Designing a minibinder against RadC

The target is the DNA repair protein RadC from Gammaproteobacteria, possibly a single domain of it: MIYPRTIVKRAIELNAAAVILAHNHPSGCTSRSEADRIITDRLRAALELVDVRILDHVIVGKGDPYSFAEAGLL

The starting binder has 72 residues: MKGLLVIAQFNDPDGPVLAEKFYDVLEATIKKHGLDPSKAKYAKAIGENPDDLEVNDDPFKDKEAFIKFLLQ

Folding the sequences together gives this model.
């Protein structure tokens, strides 16, 4: 599980200006869930407060990967 | 603030196959955004402790090493 505070802390520690997120679903499915969208929106809001950009969130699995940026959600 | 941080949560019984795909997809994604993969840092979530992120300072230098790092 990924918490916004952890991502923000690490981004600041590493002097990151940008972040890319990636994960897999246990099923191997690359479809975006509503939970994926909700956490992505929360992380974007938190990172914007500290001037860090989410460039993409990619779901990797057995099929074609899903990109939030390509879907217009980022 | 000058860097790129890639953060991934990886957990899959087909490990090596999916780990290689993670590398390929992440490298392509970085390039698609006009950035250099050699400048990226990678942090992976380590098991039971959500605050423990292990960092690889040069994840796209060696694909086999990155796959091993993911599978640890």

At the site, the binder's first strand pairs with the target strand around Ala18 to Ala22. Its first helix covers target Ile20, Ala22 and Val60, while its other strands meet the target helix bearing Thr6, Arg10 and Leu14. All structures, and all verdicts on whether binding rises, falls or holds, are computed rather than measured.

Each step mutates the running best, initially the starting design. Residues belong to the binder unless marked as the target's.

1. Is the variant with p.Gly3Leu, p.Asn11Asp and p.Ala45Phe a stronger binder than the running best? Yes, it is predicted to be stronger, and all three mutations carry forward. Gly3 makes only backbone hydrogen bonds, whereas Leu3 lies against target Ala18, Val19 and Ile20. Leu4 takes over from Leu5 at target Arg10, suggesting that the first strand slips by one residue. Phe45 reaches target Thr6 and Ile7, where alanine has no lasting contact, and Asp11 keeps the backbone bond to target Asn24. Added nonpolar burial plausibly helps, but no single mutation can take the credit.

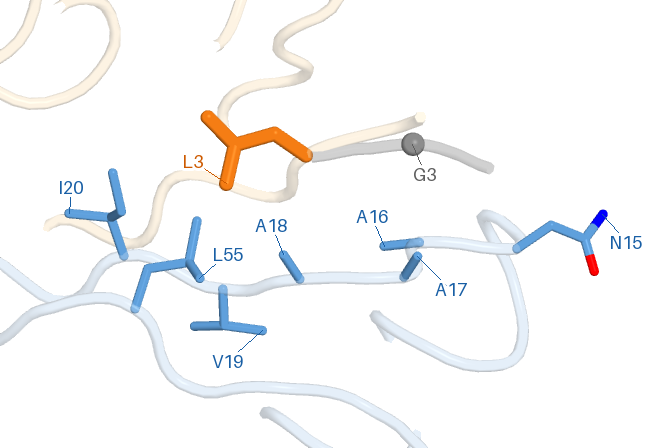
The p.Gly3Leu site, with the old residue in gray, the new side chain in orange and target residues, including Ala18, Val19 and Ile20, in blue. The close-ups each come from a single predicted structure, whose polar contacts are dashed; the discussion ignores those that don't recur across predictions.

2. Does p.Leu5Ile help or hurt? It helps predicted binding and joins the running best. Both side chains rest on target Ile20, and Met1 gains contact with target Ala18. The contacts explain little, though isoleucine's branching near the backbone generally suits strands and may steady this one.

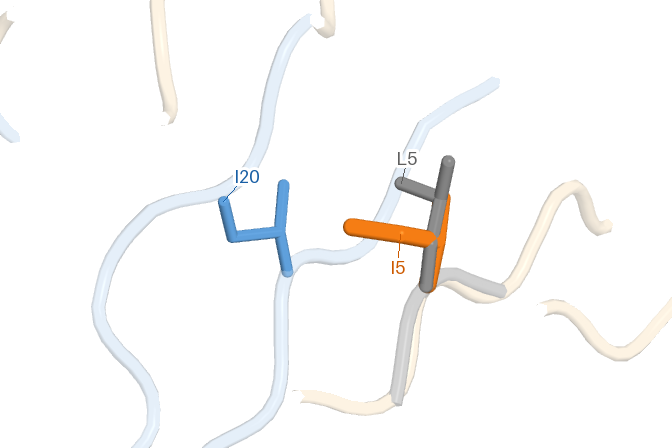
The p.Leu5Ile site beside target Ile20.

3. Do p.Met1Tyr, p.Lys21Tyr and p.Val55Tyr make this a better binder? No, the prediction is a worse one, so they are dropped. In the first helix, Lys21 hydrogen-bonds to the backbone of target Gly61, Lys62 and Gly63, but Tyr21 keeps only the last bond. Tyr55 retains target Arg10 but loses valine's contact with target Leu14, while Tyr1 touches the same residues as methionine. Either loss could contribute.

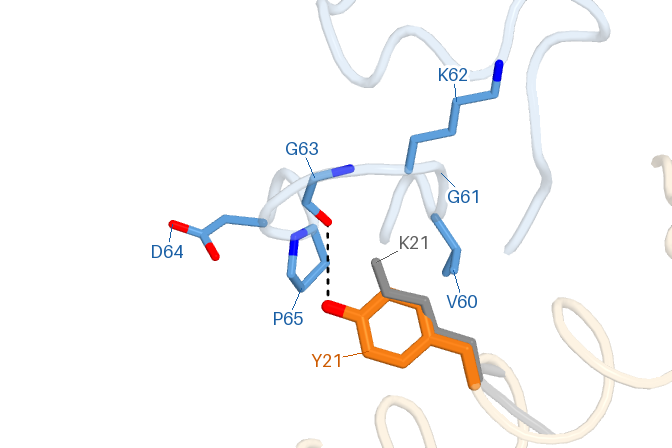
The p.Lys21Tyr site beside target Val60 through Pro65.

4. Is binding impaired by p.Lys2Glu? Yes, modelled binding is impaired, and lysine stays. Lys2, at the start of the first strand, touches target Asn15 and pairs with the backbone of target Ala17 and Ala18. Glu2 keeps only the bond to target Ala17, so this end of the pairing may loosen.

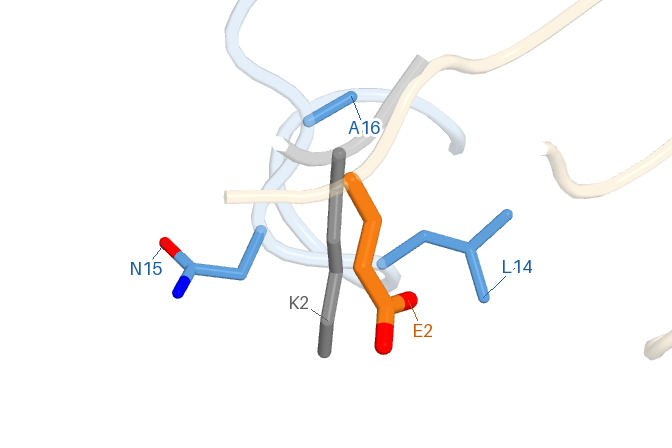
The p.Lys2Glu site with target Leu14, Asn15 and Ala16.

5. Does p.Leu26Glu improve binding, or is it a liability? It is a severe predicted liability and is discarded. Leu26 extends from the first helix onto target Ala22. Glu26 finds no stable partner, and the binder shifts on the target. The likely cause is the cost of burying a carboxylate against a nonpolar surface.

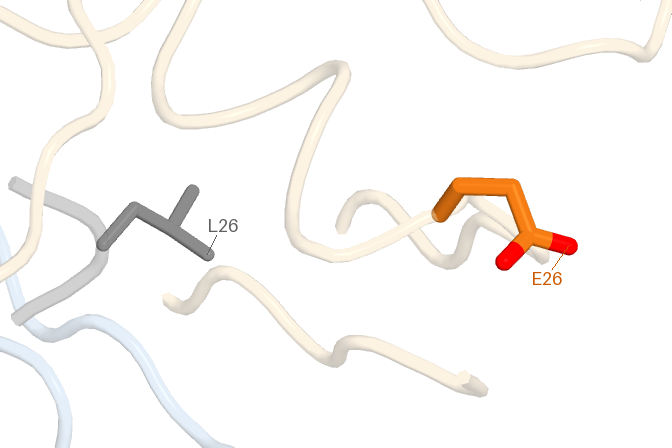
The p.Leu26Glu site, with the old binder laid onto the new pose and no target residue close enough to draw.

6. Which direction does affinity move with p.Phe22Arg? Downward, by prediction, so phenylalanine remains. Its ring spreads from the first helix over target Ala22, His23, Asn24 and Val60, of which arginine keeps only the last. A new salt bridge between Asp14 and target Lys62 apparently cannot repay the lost packing.

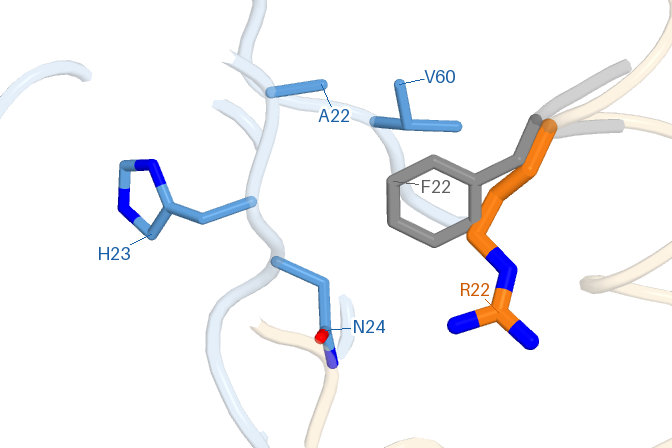
The p.Phe22Arg site with target Ala22, His23, Asn24 and Val60.

7. Is the variant with p.Met1Leu, p.Phe22Ala and p.Leu26Lys stronger than the running best? No, it is predicted to be far weaker and is set aside. Beforehand, Met1 touches target Ala17 and Ala18, while Phe22 and Leu26 both cover target Ala22. The variant cannot be placed reliably, so its contacts are unknown. Losing both nonpolar helix side chains is a plausible cause, given steps 5 and 6.

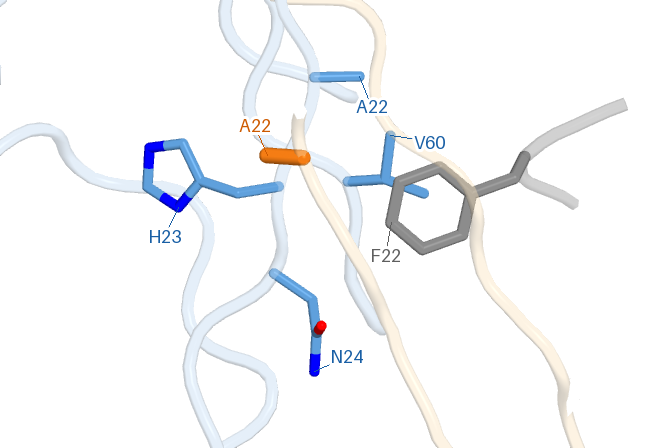
The p.Phe22Ala site, with the variant laid onto the earlier pose beside target Ala22, His23, Asn24 and Val60.

8. Do p.Pro13Glu and p.Leu18Gln help or hurt? They hurt computed binding, and neither is kept. Glu13 grazes target Pro26 from a loop where proline has no regular partner. Gln18 replaces leucine's packing against target Asn24 with a hydrogen bond and also meets target Pro26. Elsewhere, Ile5 and Leu26 lose their target contacts. The new bond may gain little because both partners must first shed water, and removing proline may loosen the loop.

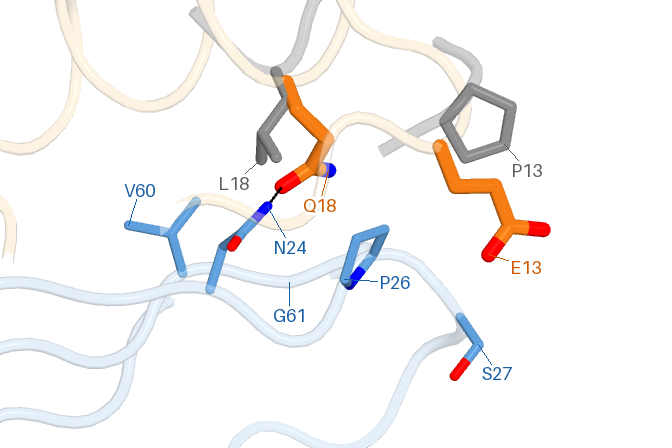
The p.Leu18Gln and p.Pro13Glu sites near target Asn24, Pro26 and Val60.

9. Do p.Leu3Phe, p.Phe22Met and p.Leu53Glu make this a better binder? No, it is predicted to be about the same, and the running best stands. Phe3 keeps target Ala18 but loses target Val19 and Ile20. Met22 preserves the ring's contacts except target Asn24, and Glu53 trades packing against target Thr6 and Arg10 for a salt bridge to that arginine. Nonpolar methionine may be a passable substitute, although gains and losses could be cancelling.

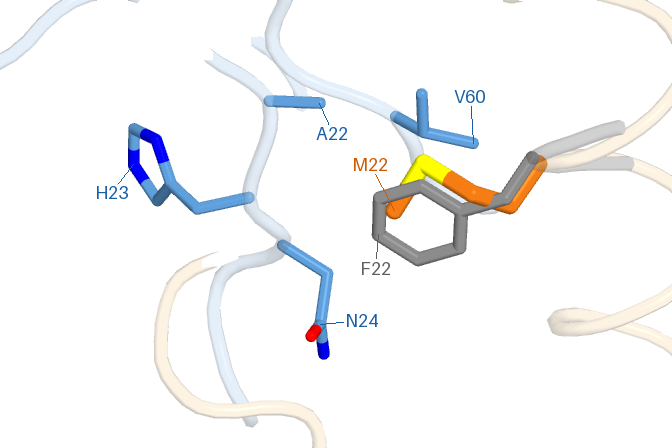
The p.Phe22Met site with target Ala22, His23, Asn24 and Val60.

10. Is binding impaired by p.Ala43Lys? Yes, according to the prediction, so alanine stays. Ala43, in the second strand, only brushes target Arg10, and Lys43 makes no lasting contact. Meanwhile Leu53 loses target Thr6, and Val55 loses target Arg10. A long, positive side chain near that arginine may disturb the surrounding packing.

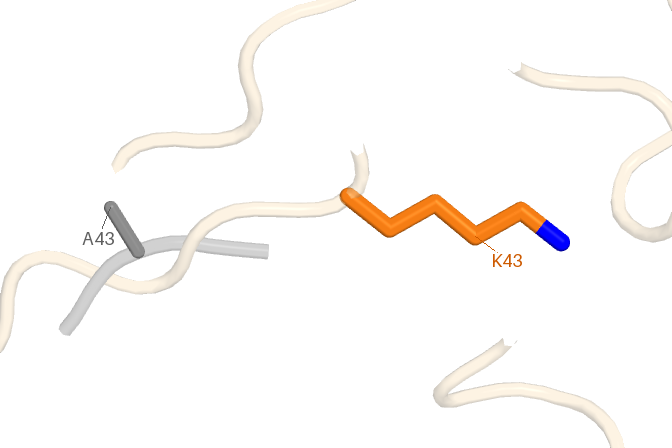
The p.Ala43Lys site, with the old binder laid onto the new pose and no target residue near enough to show.

11. Does p.Leu4Ala improve binding, or is it a liability? It is a predicted liability and is not retained. The backbone bonds to target Ala18 and Ile20 survive, but leucine's contacts with target Arg10, Ala11 and Val19 vanish. This suggests that the strand needs side-chain burial as well as backbone pairing.

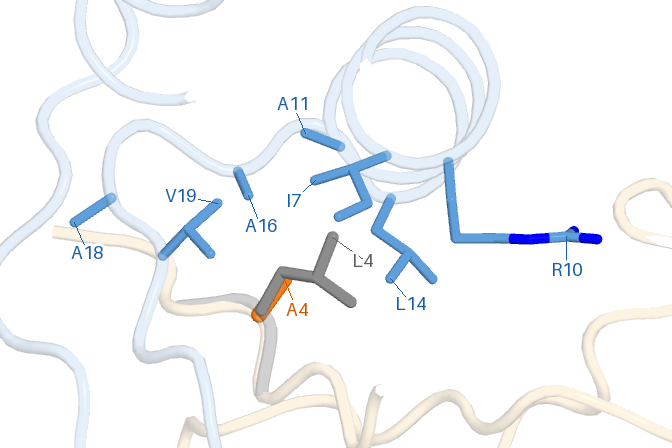
The p.Leu4Ala site among target Arg10, Ala11, Leu14 and Val19.

12. Which way does affinity move with p.Asp12Asn and p.Leu53Gly? Computed affinity moves downward, and both are dropped. Asn12 loses aspartate's faint contact with target Asn24 and Pro26. In the third strand, Leu53 leans on target Thr6 and Arg10, whereas glycine scarcely reaches the arginine. Lost packing and a more flexible strand are plausible causes, though the mutations are not separated.

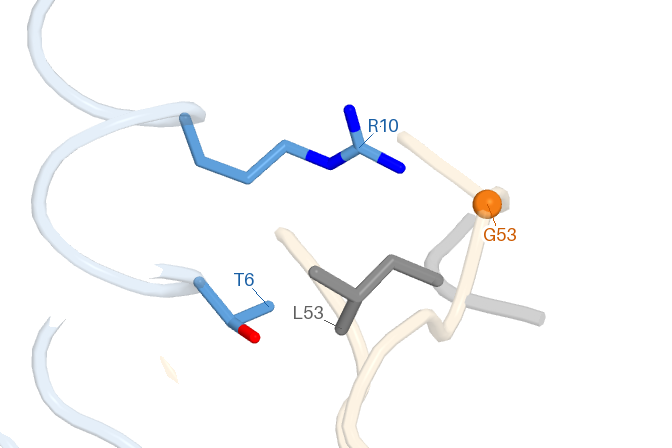
The p.Leu53Gly site beside target Thr6 and Arg10.

13. Is the p.Lys41Gln variant a stronger binder than the running best? No, it is expected to be weaker, so lysine remains. Gln41, in the second strand, settles against target Leu14, which lysine only skims, and Pro50 gains target Arg5. These added contacts do not explain the decline; the lost positive charge might.

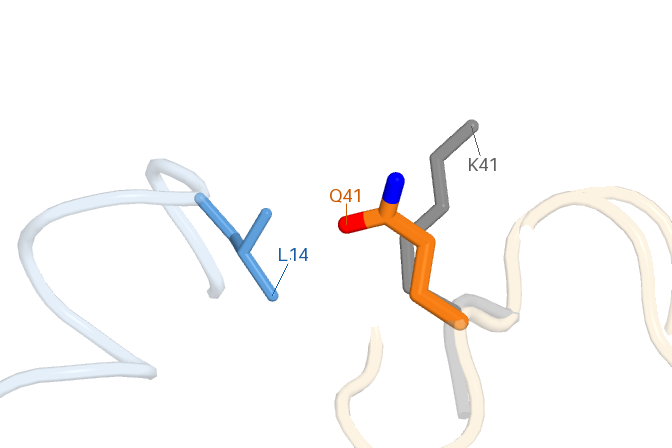
The p.Lys41Gln site beside target Leu14.

14. Do p.Ala8Thr and p.Val25Thr help or hurt? They help modelled binding, and both enter the running best. Just past the first strand, Thr8 keeps alanine's contact with target Ile2 and its backbone pairing with target Ala22, and adds a hydrogen bond to that residue's backbone. In the helix, Thr25 retains valine's contacts with target Val60 and Pro65 and adds target Val58. Threonine's compact shape and hydroxyl may extend the fit without crowding it, but either mutation could be responsible.

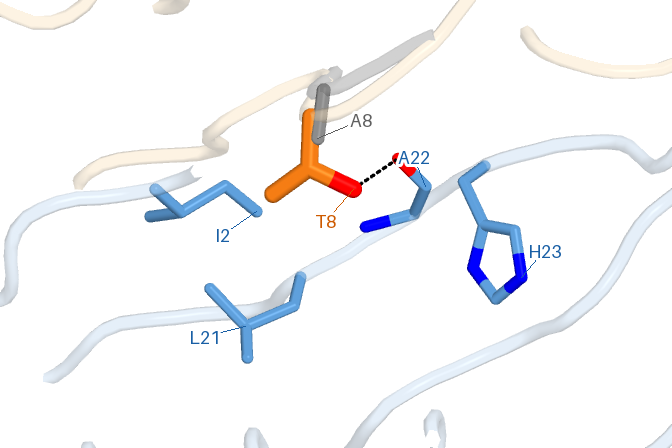
The p.Ala8Thr site with target Ile2, Leu21, Ala22 and His23.

15. Do p.Val6Leu and p.Lys21Asn make this a better binder? No, a worse one by prediction, and neither is kept. Leu6 preserves valine's strand pairing and contact with target Ile7, and adds target Leu21. Asn21 bonds to target Gly61 but loses lysine's bonds to target Lys62 and Gly63. Together with step 3, this suggests that lysine's reach and ammonium group suit the loop's backbone carbonyls, although neither step isolates the position.

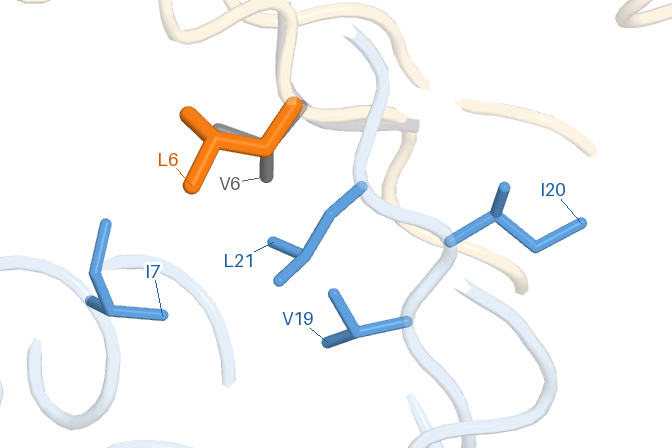
The p.Val6Leu site with target Ile7, Val19, Ile20 and Leu21.

16. Is binding impaired by p.Lys41Arg? No, predicted binding is roughly preserved, and the running best is unchanged. Lys41 now rests against target Leu14, while Arg41 has no persistent contact. In the variant, Lys2 gains a bond to the backbone of target Leu14 and touches target Ala16. Alongside step 13, this hints that charge at position 41 matters more than direct contact.

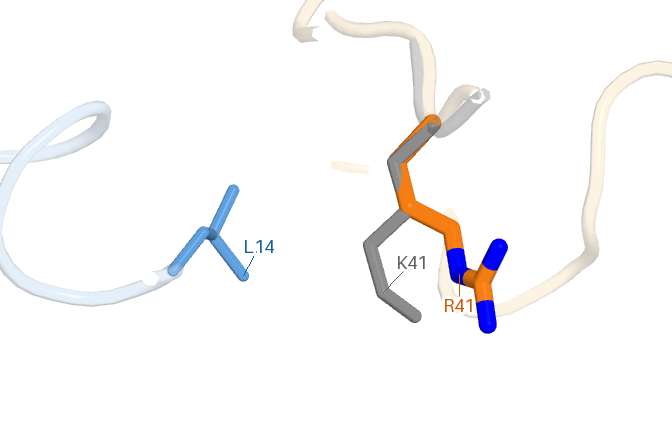
The p.Lys41Arg site beside target Leu14.

The overall best is the design from step 14: MKLLIVITQFDDPDGPVLAEKFYDTLEATIKKHGLDPSKAKYAKFIGENPDDLEVNDDPFKDKEAFIKFLLQ

It carries p.Gly3Leu, p.Leu5Ile, p.Ala8Thr, p.Asn11Asp, p.Val25Thr and p.Ala45Phe. It is predicted to bind far better than the start, with a confidently modelled interface.

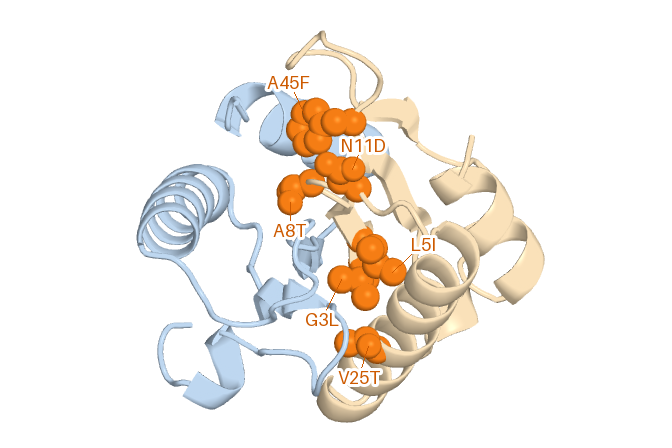
The final complex, with the target in pale blue, the binder in pale orange and side chains that differ from the start as orange spheres.

The predictions favor a binder strand paired along target Ala17 to Ala22, with lysine at position 2 and nonpolar side chains after it. Leu4, against the target helix, and Ile5 each have support from a single mutation. Leu3, Thr8, Asp11, Thr25 and Phe45 are favored only as members of groups.

On the binder helix, the predictions favor large nonpolar residues at positions 22 and 26 over target Ala22, and probably lysine at 21 for the target loop from Gly61 to Gly63. Facing the target helix, they favor a small residue at 43, apparently a positive one at 41, and a side chain at 53 that engages target Arg10. The changes to avoid are trimming Leu4, reversing the charge at 2, placing lysine at 43, and introducing charge at 22 or, above all, 26.